Researcher: The target is the PINc domain of Mycolicibacterium smegmatis PhoH2: RTYVLDTSVLLSDPWACTRFAEHEVVVPLVVISELEAKRHHHELGWFARQALRMFDDMRLEHGRLDQPVPVGTQGGTLHVELNHSDPSVLPAGFRNDSNDARILTVAANLAAEGKHVTLVSKDIPLRV

The starting minibinder is: QLIPRDAEVYRARVGEFVAYLYAPIFGVRTVFASSPELFNAELIELVLDLADLPNLSAEDAERVRRRAERLGLDFDRVN

Here is the predicted structure of the unmutated complex.
């Protein structure tokens, strides 16, 4: 399976990408940008910095993160997704430039390729 | 958030783990969890299989139900 992690997950557990067993973990680029925006947040800053440090360490070890790198102990992979931003996977009325829409667009593009995609978040949408 | 108001929503609960599963939106299922640090692939996959019970074989559906029962996992539609 393919798991797309949003920013709220990494702000709760910077090492969450290691807990998906043999599966593929995908972090959209916009998530990295959101973590950077939280780097000096009075409450979330520590979590954001730990996640960014983990990504920096992986990039130094493997050279690049836009290709799958091993994570965890069960054959899982992680990459930062720079592409899969084709907006045509969403209806025209649903396209916007919000970060939530960009993350969903990446997930929907991966699903359109035939991957079994699950978007994981901590933010419970209060339906409304 | 882009989730339709009438989307099917399920809640999975076991101990302190609580997750909400939404019906697919543009081919993507979304799982929201109160304690994402308790996530693991096996637990999320069980939640996904419970939501997909009608599409499973009778053998697979029974296997999935027994796993949920052994774990004490509550799984309910909430809307």
């Amino acid at each position: 399976r393919t798991y797309v992690l949003d920013t709220s997950v990494l702000l709760s557990d910077p090492w969450a990408c290691t807990r998906f067993a043999e599966h593929e973990v995908v972090v959209p680029l916009v998530v990295i940008s959101e973590l950077e925006a939280k780097r000096h947040h009075h409450e979330l800053g520590w979590f954001a910095r730990q996640a960014l440090r983990m990504f920096d360490d992986m990039r130094l070890e493997h050279g690049r993160l836009d290709q799958p790198v091993p994570v965890g102990t069960q054959g899982g992979t992680l990459h930062v997704e720079l592409n899969h931003s084709d907006p045509s996977v969403l209806p025209a009325g649903f396209r916007n430039d919000s970060n939530d829409a960009r993350i969903l667009t990446v997930a929907a593009n991966l699903a359109a390729e035939g991957k079994h995609v699950t978007l994981v978040s901590k933010d419970i949408p209060l339906r409304v | 958030q882009l989730i339709p108001r009438d989307a099917e929503v399920y809640r999975a609960r076991v101990g302190e783990f609580v997750a909400y599963l939404y019906a697919p939106i543009f081919g993507v299922r979304t799982v929201f969890a109160s304690s994402p640090e308790l996530f693991n692939a096996e637990l999320i996959e069980l939640v996904l299989d419970l939501a997909d019970l009608p599409n499973l074989s009778a053998e697979d559906a029974e296997r999935v139900r027994r796993r949920a029962e052994r774990l004490g996992l509550d799984f309910d539609r909430v809307n």

Modeller: All structures and binding outcomes here are computed predictions, not laboratory measurements.

Researcher: Does the binder change Arg29Ile/Leu48Trp strengthen binding?

Modeller: No, predicted binding gets weaker. Originally, binder Arg29 pairs its backbone with target Leu119, and the helix residue Leu48 rests against target Arg1. The variant cannot be placed reliably, so neither change can be singled out. The starting design remains the template, the best so far.

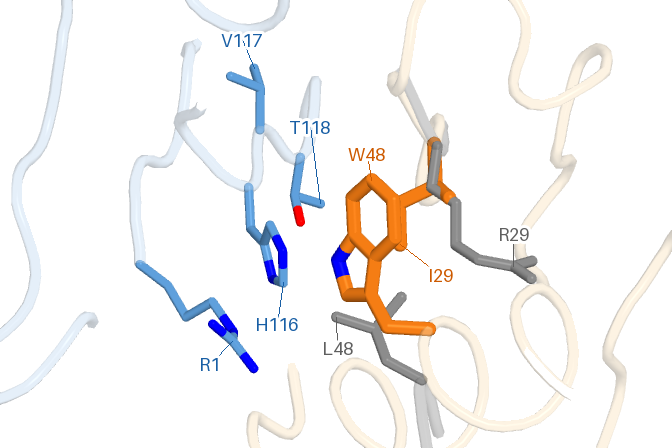
Arg29Ile/Leu48Trp near target Arg1 and Thr118, with old side chains gray, new ones orange and target residues blue. Only one of the repeated predictions is pictured each time, with dashes for its possible hydrogen bonds; only those that persist from model to model count as bonds in the text.

Researcher: Is Arg29Leu alone predicted to improve on the template?

Modeller: No, it is probably a step backward, and is dropped. Leucine keeps the strand pairing, extends it to target Val117 and touches target Thr118. However, its strand neighbours lose packing against target Leu104, Thr118 and Ile124, which may outweigh those gains.

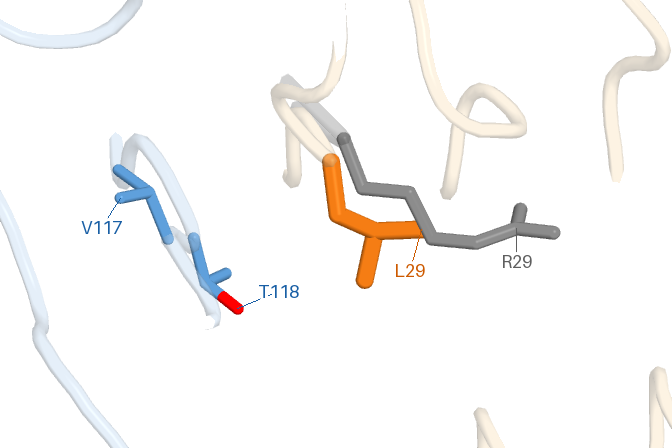
Arg29Leu beside target Val117 and Thr118.

Researcher: If the binder carried Leu2Val/Phe26Leu, would binding get stronger?

Modeller: No, predicted binding would stay about the same, so the template stands. Binder position 2 trades target Leu104 for Val128, while position 26 trades target Phe94 for Ala108. Both loop residues still cover hydrophobic surface, so the exchanges may balance.

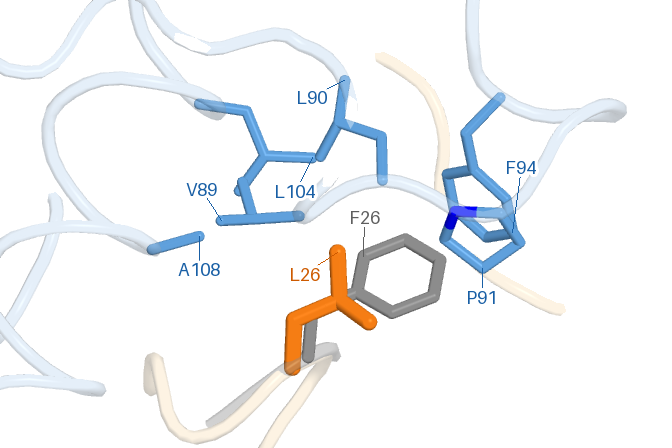
Phe26Leu among target Leu90, Pro91, Phe94 and Ala108.

Researcher: Is binding preserved in the Val31Glu variant?

Modeller: No, it is predicted to be greatly reduced. Binder Val31 lies against target Thr118 and forms backbone hydrogen bonds with target Leu119 and Ser121. Glutamate yields no dependable complex, plausibly because it brings a charge into the paired strands and favors strand geometry less. Valine stays.

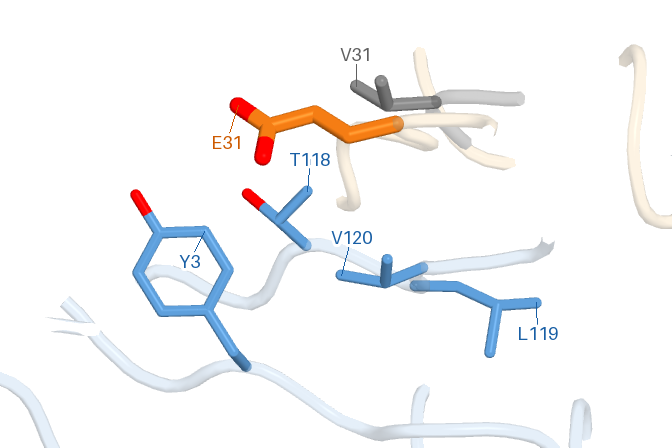
Val31Glu with target Tyr3, Thr118, Leu119 and Val120.

Researcher: Does Phe32Leu/Phe39Ile strengthen binding?

Modeller: Yes, predicted binding strengthens, and this becomes the template. On the binder's strand, Leu32 keeps target Ser121, Asp123 and Ile124 but releases Pro125. In the following loop, Ile39 loses a backbone hydrogen bond to target Arg19 but reaches target Val9 alongside Phe20 and Val120. A branched side chain may fit that hydrophobic patch better.

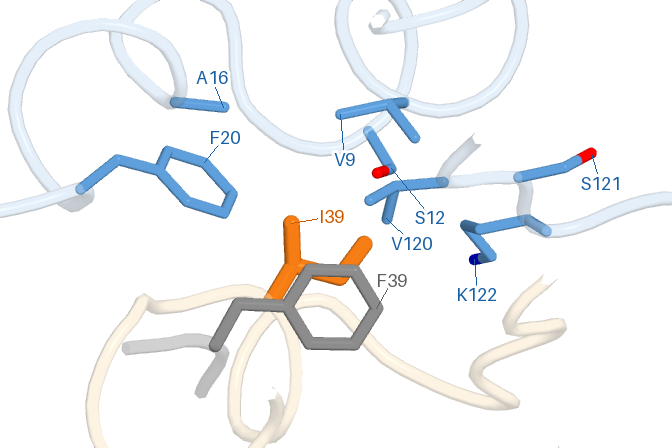
Phe39Ile among target Val9, Phe20 and Val120.

Researcher: Is Tyr22Leu/Ile44Leu expected to be an improvement?

Modeller: No, a large step backward, so both are discarded. Binder Tyr22 has no consistent target contact, while Ile44, on the first helix, sits against target Tyr3, Phe20 and Val120. The variant has no trustworthy placement. Either disturbed helix packing or a less stable binder sheet could be responsible.

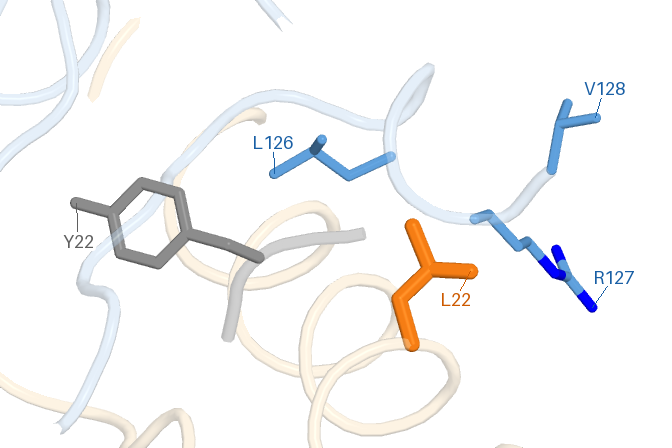
Tyr22Leu near target Leu126, Arg127 and Val128, with the old binder laid onto the new pose.

Researcher: With Glu45Asp, would binding get stronger?

Modeller: Yes, it is predicted to, and Asp45 joins the template. This helix residue keeps the salt bridge to target Arg1 and the hydrogen bond to target His23, and adds a hydrogen bond to target Tyr3. Binder Leu48 also meets that tyrosine. The shorter side chain seems to position the same charge better.

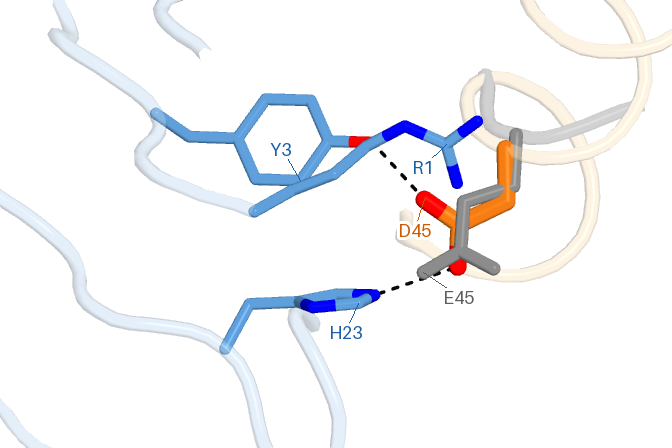
Glu45Asp with target Arg1, Tyr3 and His23.

Researcher: Is binding preserved with the reversal Ile39Phe?

Modeller: No, modelled binding falls sharply. Phenylalanine still touches target Val9, Val120 and Lys122 but loses Phe20, and binder Leu48 leaves target Tyr3. This isolates position 39: in this template isoleucine matters, perhaps because the ring is too bulky to settle equally well. Ile39 stays.

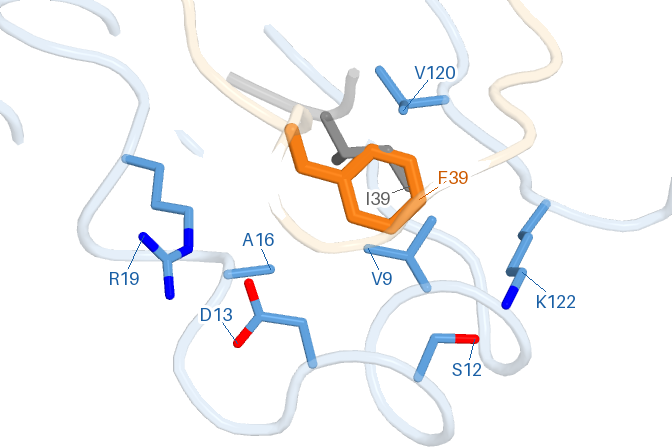
Ile39Phe among target Val9, Val120 and Lys122.

Researcher: Does Tyr22Phe/Thr30Val strengthen binding?

Modeller: Yes, in the prediction, and both are carried forward. Binder Thr30 only grazes target Leu119, whereas Val30 packs against it, and binder Arg29 now touches target Thr118. Replacing a hydroxyl with a methyl plausibly suits the leucine. Binder position 22 has no lasting contact either way, though it may contribute indirectly.

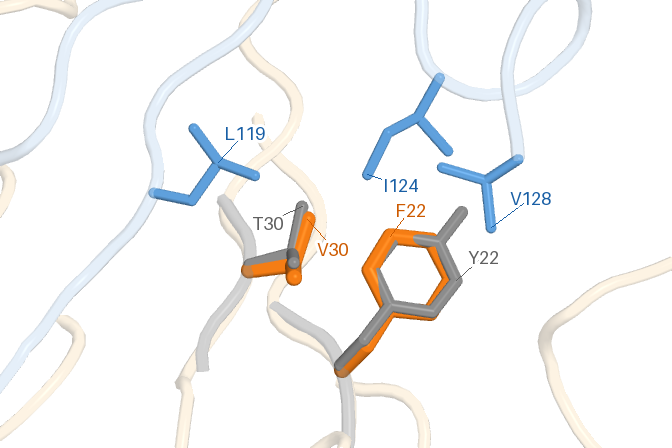
Tyr22Phe/Thr30Val with target Leu119, Ile124 and Val128.

Researcher: Is Val28Tyr predicted to beat the template?

Modeller: No, it is far worse, so valine remains. Binder Val28, early in the pairing strand, nestles against Ala107 and Ala108 on a target helix. With tyrosine, no credible arrangement emerges, suggesting too little room for a large ring.

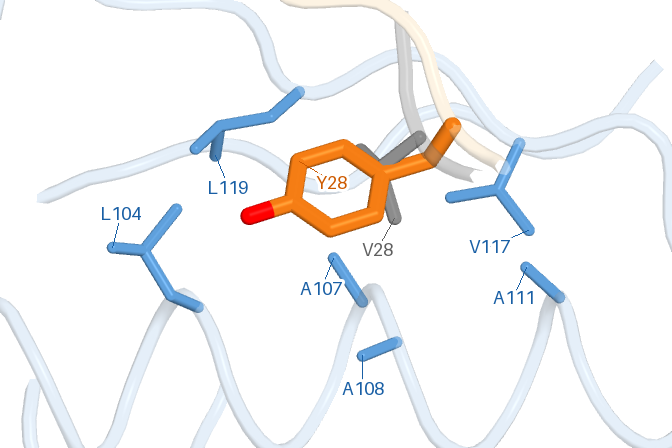
Val28Tyr near target Leu104, Ala107, Ala108 and Val117.

Researcher: If the binder carried Phe26Met/Pro36Asp, would it bind more strongly?

Modeller: No, predicted binding would weaken greatly, and neither is kept. Binder Met26 holds target Leu90 and Pro91 but loses Phe94 and Leu104. Binder Asp36 gives up proline's contact with target Ser12 and merely brushes target Lys122. Lost packing, added charge or a looser loop could each contribute.

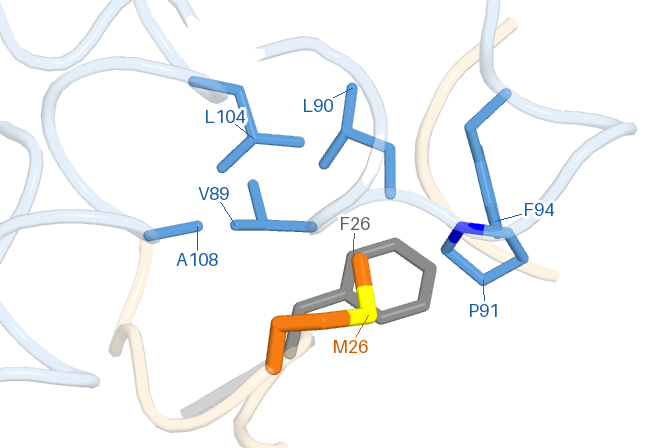
Phe26Met among target Leu90, Pro91, Phe94 and Leu104.

Researcher: Is binding preserved in Phe17Gly/Ala19Leu/Arg29Leu/Glu62Ala?

Modeller: Preserved and improved, by prediction, making this the template. Binder positions 17 and 19, on the second strand, and 62, on the second helix, make no regular target contact. Leu29, like the arginine it replaces, pairs with target Val117 and Leu119 and touches Thr118. Binder Val28 gains target Val117, while Ile39 loses some packing. These contacts do not explain the gain, and Arg29Leu alone is probably unfavorable in the starting design.

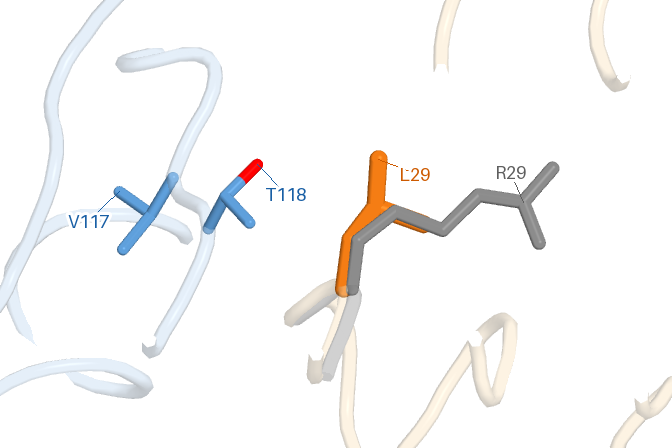
Arg29Leu alongside target Val117 and Thr118.

Researcher: Does Ile3Trp strengthen binding?

Modeller: No, computed binding stays about the same, and isoleucine is retained. Near the binder's N-terminus, tryptophan keeps target Val128 and adds Leu126. Extra contact from this loop apparently brings little.

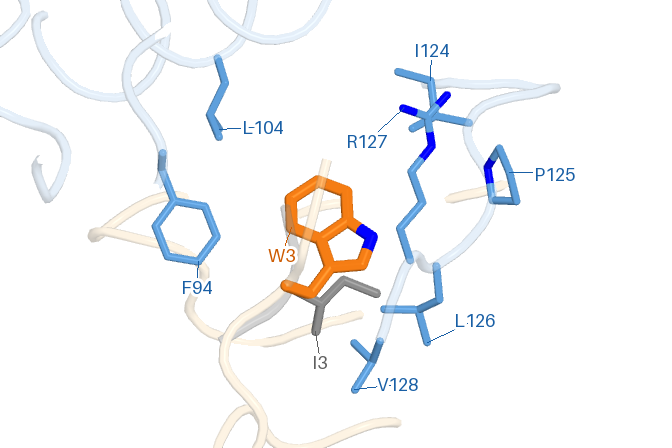
Ile3Trp near target Leu126, Arg127 and Val128.

Researcher: Is Phe26Met/Pro36Trp a predicted improvement?

Modeller: No, roughly equal, so the template holds. Binder Met26 loses target Leu90 and Leu104, while Trp36 keeps target Ser12 and exchanges Lys122 for Asp13 and Arg19. Since methionine is tolerated here, aspartate looks the likelier cause of the Phe26Met/Pro36Asp drop, although the templates differ and tryptophan might be compensating.

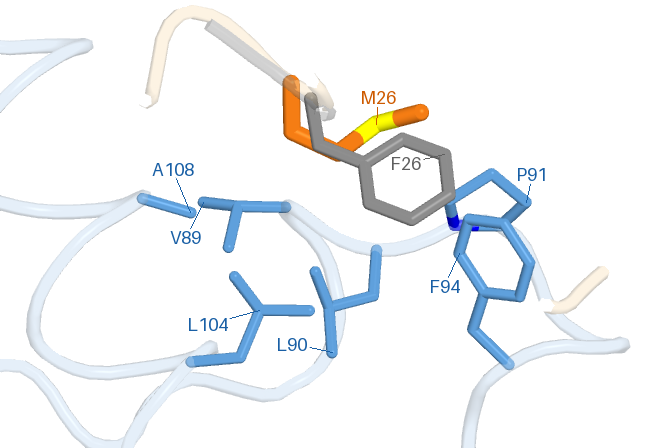
Phe26Met with target Leu90, Pro91, Phe94 and Leu104.

Researcher: Would Val30Met make binding stronger?

Modeller: No, it is expected to stay about the same, and valine stays. Both side chains meet target Leu119. New backbone hydrogen bonds to target Asp123 and Arg19 appear elsewhere, perhaps offset by lost packing on target Val117 and Ile124.

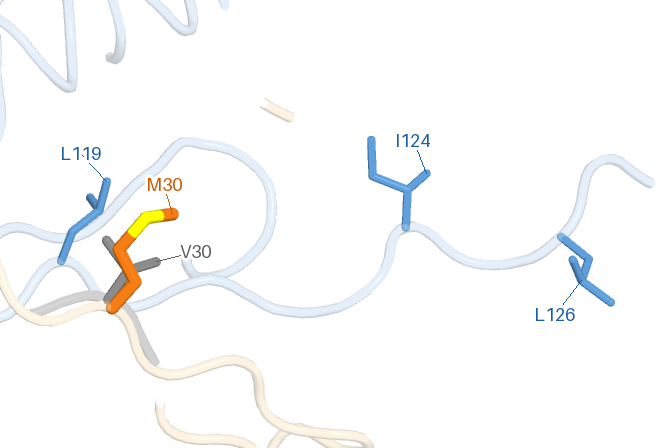
Val30Met beside target Leu119, Ile124 and Leu126.

Researcher: Is binding preserved with Ile25Val/Phe26Tyr?

Modeller: Preserved and slightly improved in the prediction, so both are adopted. Binder Val25 settles against target Leu104, which isoleucine only skims. Tyr26 keeps target Leu90, Pro91 and Leu104 but loses Phe94, and binder Ile39 regains target Val120 and Lys122. The pair may fit a little more snugly, though their effects cannot be separated.

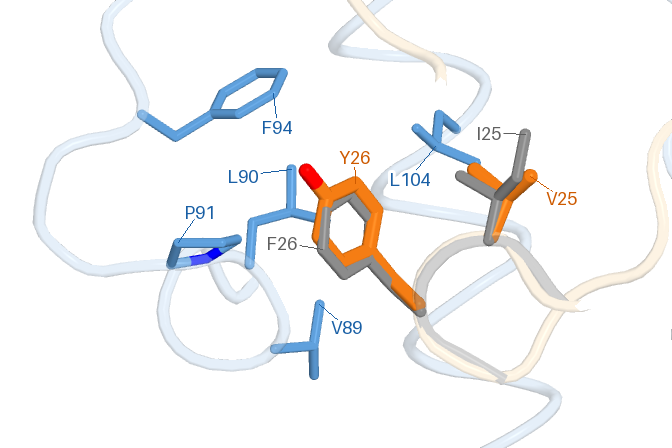
Ile25Val/Phe26Tyr among target Leu90, Pro91, Phe94 and Leu104.

Researcher: Which design is best overall?

Modeller: That last template, predicted to bind far better than the start: QLIPRDAEVYRARVGEGVLYLFAPVYGVLVVLASSPELINAELIDLVLDLADLPNLSAEDAARVRRRAERLGLDFDRVN

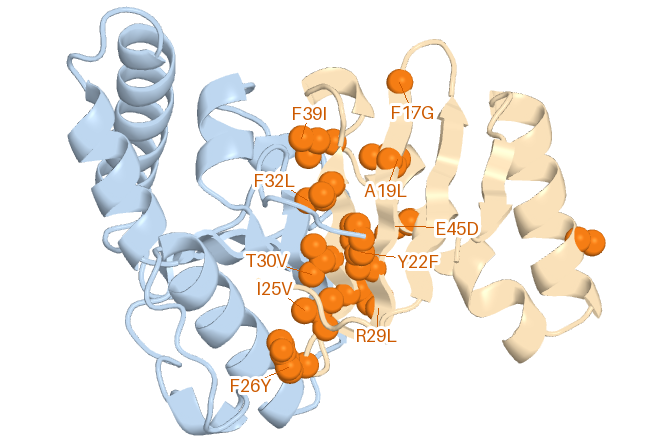
The final complex, with the target pale blue, the binder pale orange and side chains that differ from the start as orange spheres.

Researcher: What does this target want from a binder?

Modeller: The predictions favor a strand whose backbone, at binder positions 29, 31 and 33, pairs with target Val117, Leu119 and Ser121. Compact valines suit binder positions 28 and 31, and valine or methionine at 30 covers target Leu119.

They also favor hydrophobic packing on both flanks: binder Leu2, Val25 and Tyr26 around target Leu104, and binder Ile39 and Ile44 against target Phe20 and Val120. On the binder's helix, Asp45 and Asp49 form salt bridges with target Arg1, and the short acid at 45 also hydrogen-bonds to target Tyr3 and His23.

They disfavor glutamate at binder position 31, tyrosine at 28 and a return to phenylalanine at 39. Arg29Ile/Leu48Trp, Tyr22Leu/Ile44Leu and Phe26Met/Pro36Asp are also best avoided, though that evidence applies to the pairs.